User: The target is a DUF465 domain-containing protein from Acidobacteriota: MPIPARSPRDVLLDPEYQQLAQQHSLYEAELERLAKATYLSSEDLLEEVKLKKMKLLVKDQMEQILTRHRRAQNGH

The starting binder is a nanobody: QGQLVESGGGLVQPGGSLRLSCADAGDTTFLIYAAWYRQAPGKERELVARISFAGTIKYADFVKGRFTISRDNAKSTLYLQMNSLKPEDTAMYYCARTVYGVSEGRPTYWGQGTRVTVSA

Structure prediction before any mutation:
Amino acid sequence: MPIPARSPRDVLLDPEYQQLAQQHSLYEAELERLAKATYLSSEDLLEEVKLKKMKLLVKDQMEQILTRHRRAQNGH
Amino acid sequence: QGQLVESGGGLVQPGGSLRLSCADAGDTTFLIYAAWYRQAPGKERELVARISFAGTIKYADFVKGRFTISRDNAKSTLYLQMNSLKPEDTAMYYCARTVYGVSEGRPTYWGQGTRVTVSA
Repeated sequence: MPIPARSPRDVLLDPEYQQLAQQHSLYEAELERLAKATYLSSEDLLEEVKLKKMKLLVKDQMEQILTRHRRAQNGH
Repeated sequence: QGQLVESGGGLVQPGGSLRLSCADAGDTTFLIYAAWYRQAPGKERELVARISFAGTIKYADFVKGRFTISRDNAKSTLYLQMNSLKPEDTAMYYCARTVYGVSEGRPTYWGQGTRVTVSA
């Protein structure tokens, strides 16, 4: 079974994508911690709402990078 | 393990300004919950300002609009702009962070501190 050659267009090697993925993972970890808390203050609830929004924004940025790589791969 | 390094302290006249910086010199992780504390001789460390993961800011009452905390996550750098400095602001200023959350109100990591002296 041949091992696929490493693609020079692999988005997983993009430093910008890697930074956003790390940031996304940190948001997910903190949101999971908040979701498991026995009690959330009003400040904690606001933090949770803000982190959910920030996670979505990072996800959108990651999608934009994927689109950029797809266009570069197609040569258009 | 990251190492927090403060800079920007010094001697300044009353009414003057200083900008403190704190960088994570040995670790490229994001500053997720970060704060500035200070300690004057013979006093306990006290919170000056904090910033949450989402960017929510809280200042100690004595700040009264004179200081501004900010953060640059891309550079893993925390700042404290201090204006209208008073002699009672003389202290050792420390950068601090936690790995996750507020975590019982005590930071997990501390810097070595930078000295601020406000005198005529």

Where do they meet?

Advisor: The site is a mostly helical surface of the target, where acidic E30, E43, D44 and E47 lie alongside hydrophobic L26, Y27 and L51. The nanobody engages it mainly through CDR1 and CDR2. Numbering runs sequentially along each chain, with no antibody scheme. Every structure here, and every gain, loss or unchanged result, is computed rather than measured.

User: What does F53L do in CDR2?

Advisor: The modelled interface improves, and this candidate becomes the best design so far. Leucine gives up phenylalanine's contact with target L26 but still rests against Y27, E30 and L51 and keeps the backbone hydrogen bond to E47. A smaller aliphatic side chain may fit here more easily than a ring.

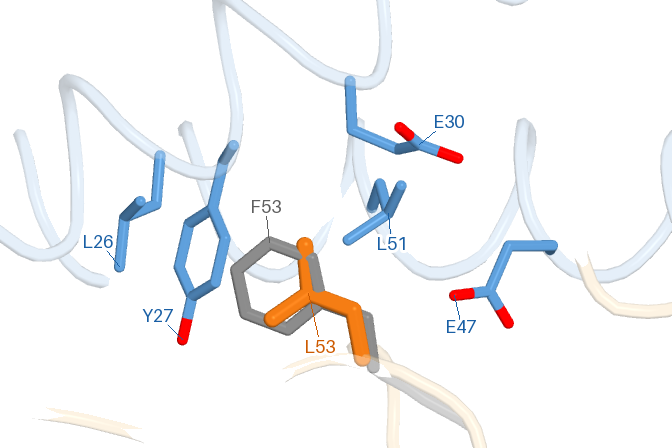
F53L, with the old side chain in gray, the new in orange, and target L26, Y27, E30, E47 and L51 in blue. Here and below, any dashes link polar atoms that lie close in one sampled model; some don't hold up in repeat predictions, and the text doesn't count them.

User: With L53 in place, what about G101S in CDR3?

Advisor: Predicted binding is essentially unchanged, so glycine stays. It only grazes target R33, and serine adds an equally faint contact with D44.

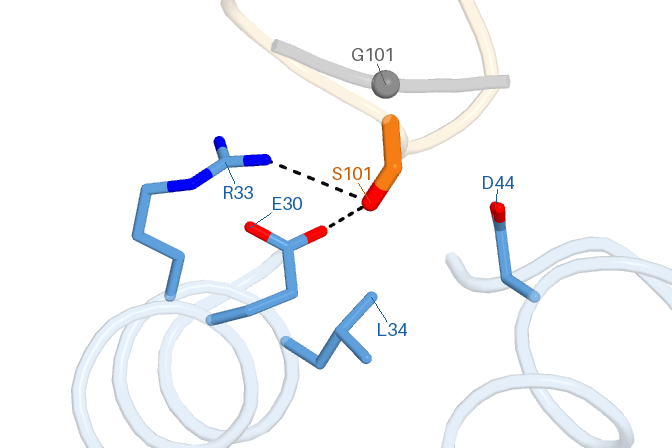
G101S with target E30, R33, L34 and D44.

User: And Y33E in CDR1?

Advisor: This candidate is expected to be a much weaker binder and is dropped. The tyrosine lies against target E30 and hydrogen-bonds to E30 and E47, whereas the glutamate variant cannot be placed reliably. Losing the ring and bringing a negative charge near those carboxylates probably both hurt.

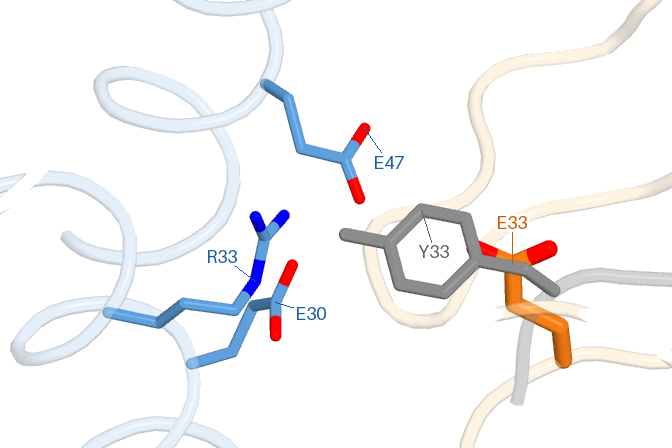
Y33E with target E30, R33 and E47.

User: How does V99L+S103T fare?

Advisor: The modelled interface holds about level, and neither swap is kept. In CDR3, position 99 makes no lasting contact as valine or leucine, and threonine loses only the light touch of S103 on target S41 and D44.

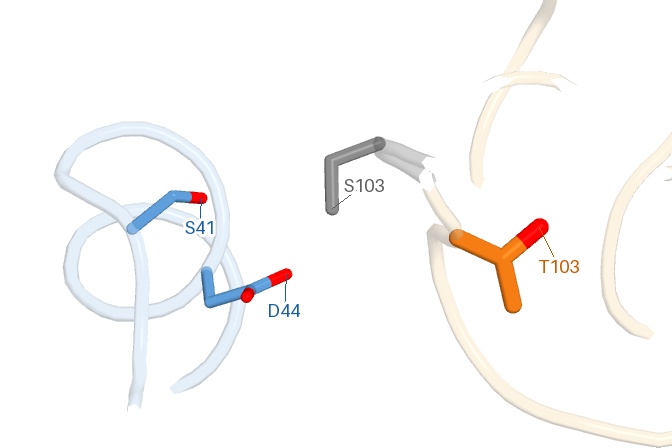
S103T with target S41 and D44.

User: What about V102Y in the same loop?

Advisor: It makes little difference to the prediction, so valine remains. Valine sits against target E43, while tyrosine merely brushes R33 and D44, which suggests that this E43 contact is dispensable.

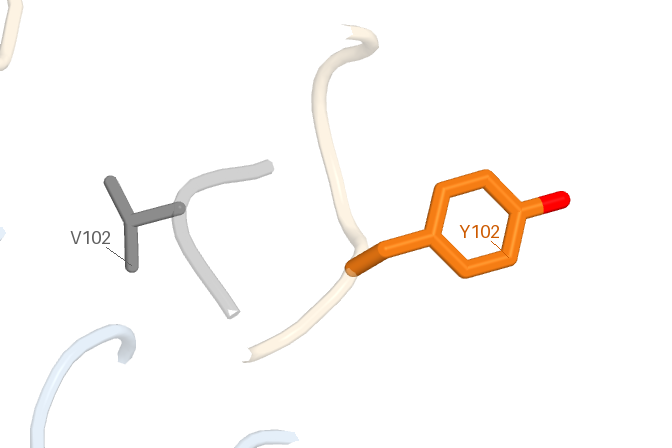
V102Y, with the old binder laid onto the new pose and no target residue near enough to draw.

User: What happens with S52Y+Y100S?

Advisor: The candidate is expected to be a stronger binder, and both swaps carry forward. In CDR2, S52 hydrogen-bonds to target E47; tyrosine instead spreads across E43, D44 and E47 and hydrogen-bonds to D44. In CDR3, Y100 leans on target R33, while serine just skims L26 and A29.

The pose also shifts. Binder L53 trades target E30 for L26, binder T56 gains packing against target E43 and L46, and binder R50 loses its salt bridge to E43. This candidate alone cannot show which swap is responsible.

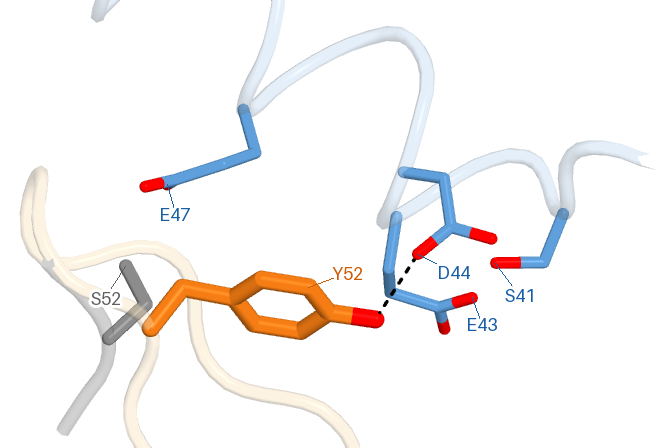
S52Y with target S41, E43, D44 and E47.

User: From there, what does T56V do in CDR2?

Advisor: The modelled interface deteriorates, so threonine stays. Valine has a similar shape, keeps the packing against target E43, L46 and E47, and even reaches K50. It lacks a hydroxyl, however, and the lost hydrogen bond to E47 is the likely cost.

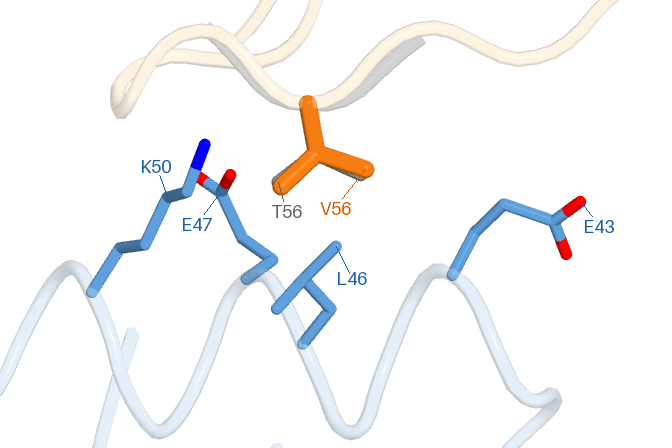
T56V with target E43, L46, E47 and K50.

User: And L31I in CDR1?

Advisor: This is expected to be a stronger binder and becomes the best design so far. Leucine makes only glancing contact with target L26, and isoleucine has no persistent contact at all, so the contacts do not explain the gain.

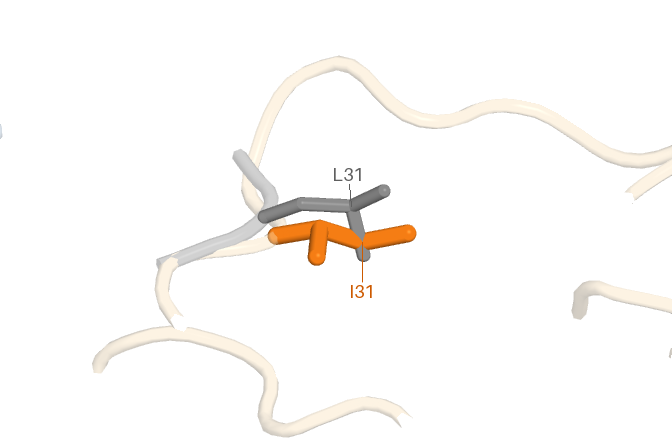
L31I, with no target residue near enough to draw.

User: What does T56M give?

Advisor: The modelled interface deteriorates sharply, and the swap is discarded. Methionine still meets target E43, L46 and E47, but hydrogen-bonds to E47 only through its backbone. Binder K58 gains a salt bridge to target E43, while binder F30 and Y33 lose their packing against target Q22 and E30, respectively. Together with T56V, this suggests that the position favors a small side chain with a hydroxyl.

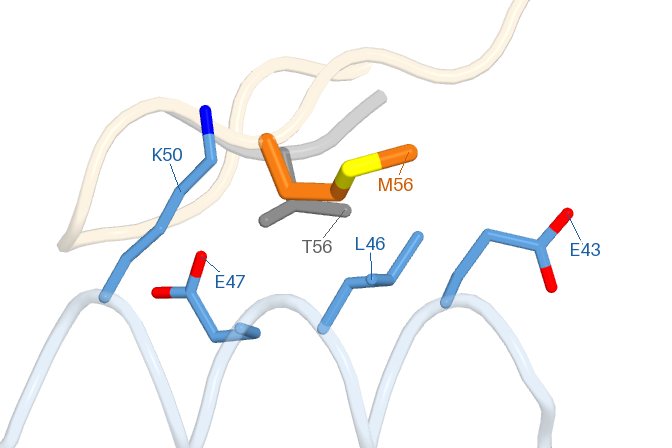
T56M with target E43, L46, E47 and K50.

User: How about Y52L?

Advisor: A much weaker binder is expected, so tyrosine is retained. Leucine reaches target E47 but loses the packing against E43 and D44 and the hydrogen bond to D44. Binder F30 also leaves target Q22. Hydrophobic bulk alone seems a poor substitute for a broad ring with a polar tip.

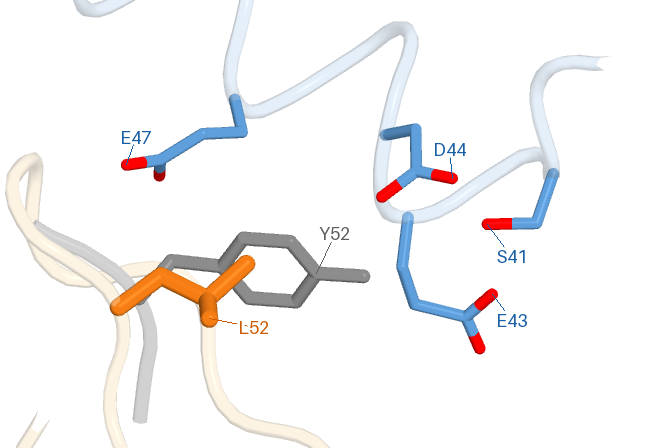
Y52L with target S41, E43, D44 and E47.

User: And going back to serine with Y52S?

Advisor: The modelled interface deteriorates greatly, and Y52 stays. Serine offers just a hydrogen bond to target E47, and the pose shifts. Binder R50, L53 and T56 pick up contacts with target E43, E30 and K50, respectively, but binder F30, Y33 and L53 lose theirs with target Q22, R33 and L26. Because S100 is still present, this isolates the tyrosine's value in the current design.

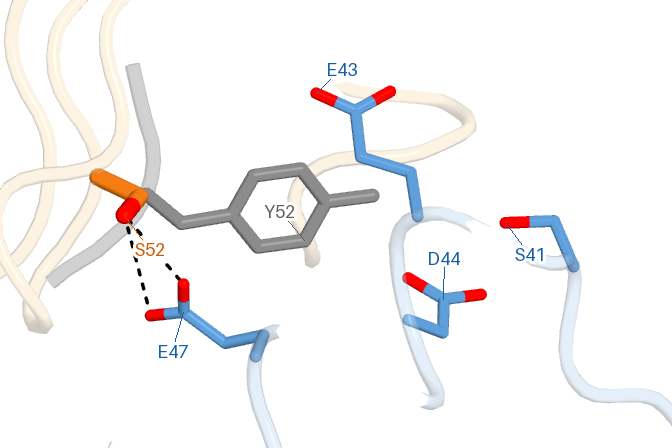
Y52S with target S41, E43, D44 and E47.

User: What comes of G55W+K58R in CDR2?

Advisor: The pair is expected to make a far weaker binder, and neither swap is kept. Beforehand, G55 lightly touches target E47 and K50, and binder K58 rests against target E43; afterwards, no dependable pose emerges. Tryptophan may crowd the space around the glycine, but its effect cannot be separated from arginine's.

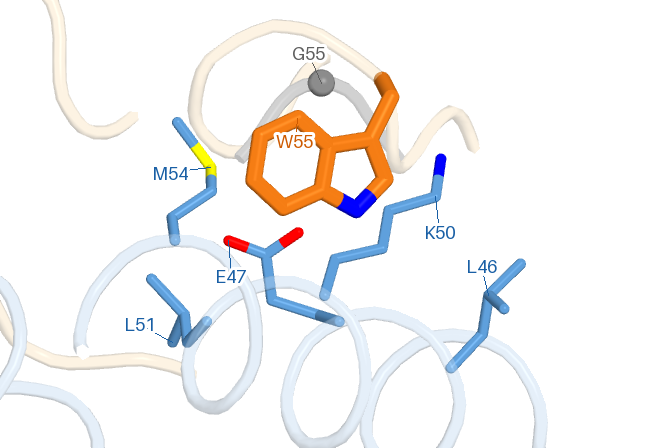
G55W, with the variant laid onto the earlier design's pose, beside target L46, E47, K50, L51 and M54.

User: What about K58H alone?

Advisor: Expected binding is weaker, so lysine stays. Histidine keeps the packing against target E43 and adds a hydrogen bond to it, so the contacts alone do not explain the loss. Lysine's positive charge may suit this acidic patch better than a mostly neutral ring.

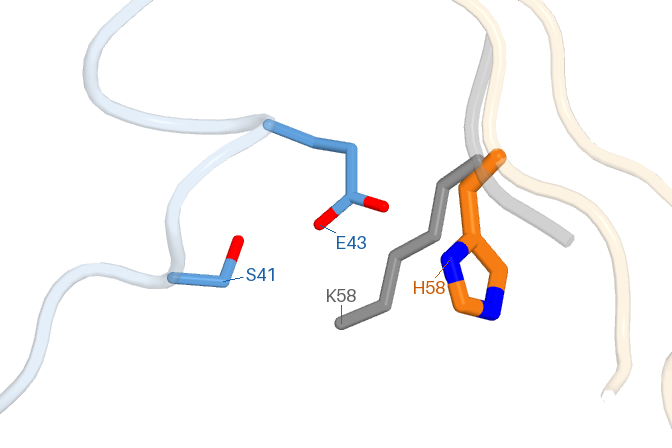
K58H with target S41 and E43.

User: How does A54G in CDR2 turn out?

Advisor: The modelled interface deteriorates markedly, and alanine is kept. Glycine preserves the backbone hydrogen bond to target E47 but has no methyl group to set against K50 and L51. Binder F30 and Y33 also lose hold of target Q22 and E30, although binder K58 gains a salt bridge to target E43. Lost packing and a more flexible loop could both contribute.

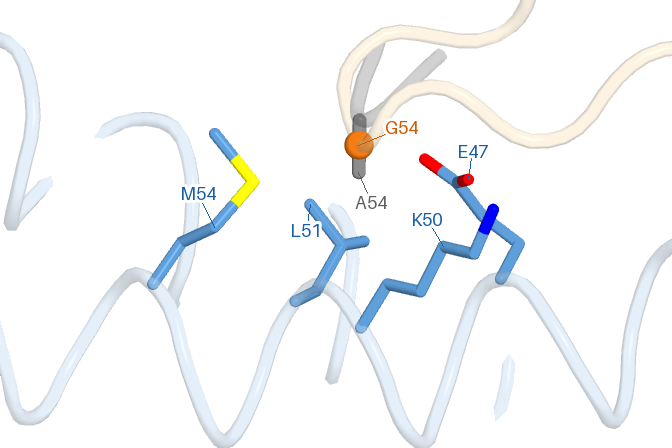
A54G with target E47, K50, L51 and M54.

User: And S100R in CDR3?

Advisor: This candidate is expected to be a weaker binder, so serine remains. Arginine presses against target L26 and A29, which serine hardly reaches, but binder F30 and Y33 lose their packing against target Q22 and E30. The longer side chain may gain its contacts at the expense of CDR1.

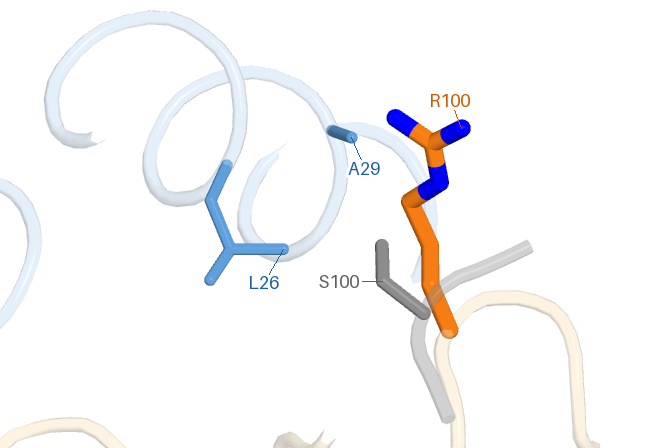
S100R with target L26 and A29.

User: What does A54V do?

Advisor: The modelled interface is about as good as before, and alanine stays. Valine keeps alanine's contacts and adds packing against target Y27, E47 and M54. Meanwhile, binder F30, I32 and L53 lose target Q22, L26 and L51, respectively, so gains and losses plausibly cancel.

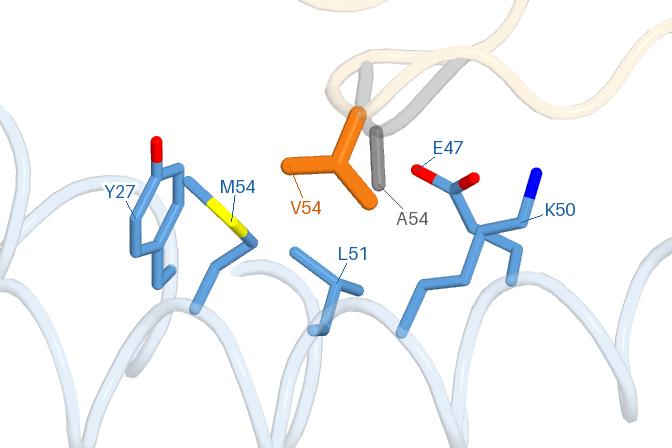
A54V with target Y27, E47, K50, L51 and M54.

User: How about L53Y?

Advisor: It is expected to be a much weaker binder, and leucine is retained. Tyrosine still meets target L26 and Y27 and keeps the backbone bond to E47, but loses L51. Binder F30 and I32 come away from target Q22 and L26, and binder Y33 loses its hydrogen bond to target E30, though binder K58 gains a salt bridge to target E43. As with phenylalanine, a ring appears to fit less well than leucine.

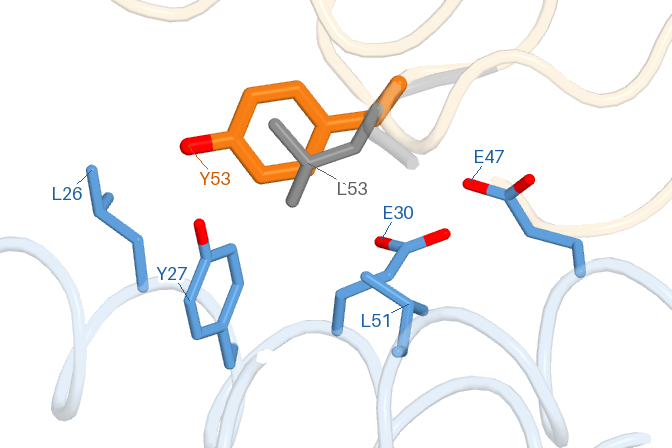
L53Y with target L26, Y27, E30, E47 and L51.

User: Which design ranks highest overall?

Advisor: The one carrying L31I+S52Y+F53L+Y100S, which has a confidently modelled interface and is expected to be a much stronger binder than the start: QGQLVESGGGLVQPGGSLRLSCADAGDTTFIIYAAWYRQAPGKERELVARIYLAGTIKYADFVKGRFTISRDNAKSTLYLQMNSLKPEDTAMYYCARTVSGVSEGRPTYWGQGTRVTVSA

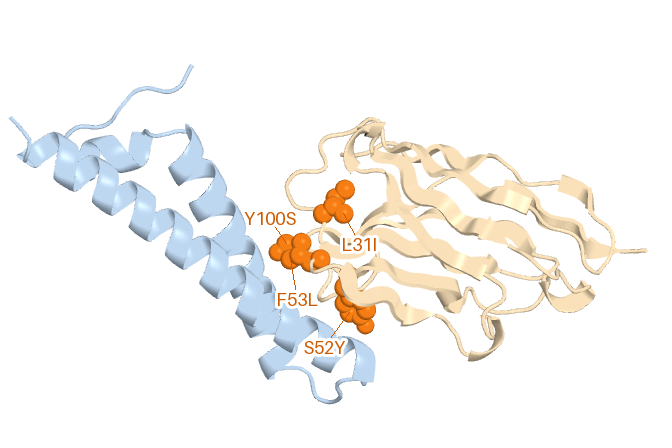
The final complex, with the target in pale blue, the binder in pale orange and side chains that differ from the start as orange spheres.

User: What does this target want from a binder?

Advisor: The predictions favor a CDR2 fitted closely around target E47. That means tyrosine at 52 to cover target E43, D44 and E47, leucine at 53 against L26, Y27 and L51, and alanine or valine at 54 against K50 and L51. Threonine at 56 supplies a hydrogen bond to target E47, and lysine at 58 sits beside E43.

In CDR1, they favor Y33 hydrogen-bonding to target E30 and R33, with binder F30 and I32 against target Q22 and L26. Isoleucine is preferred at 31, for no evident reason. CDR3 tolerates more change, though serine ranks above arginine at 100, and binder E104 makes a backbone hydrogen bond to target R33.

On the binder, the predictions argue against glutamate at 33, leucine or serine at 52, aromatic rings at 53, glycine at 54, losing the hydroxyl at 56, histidine at 58, and G55W+K58R as a pair. They also suggest that extra local packing brings little when CDR1 loses its contacts in exchange.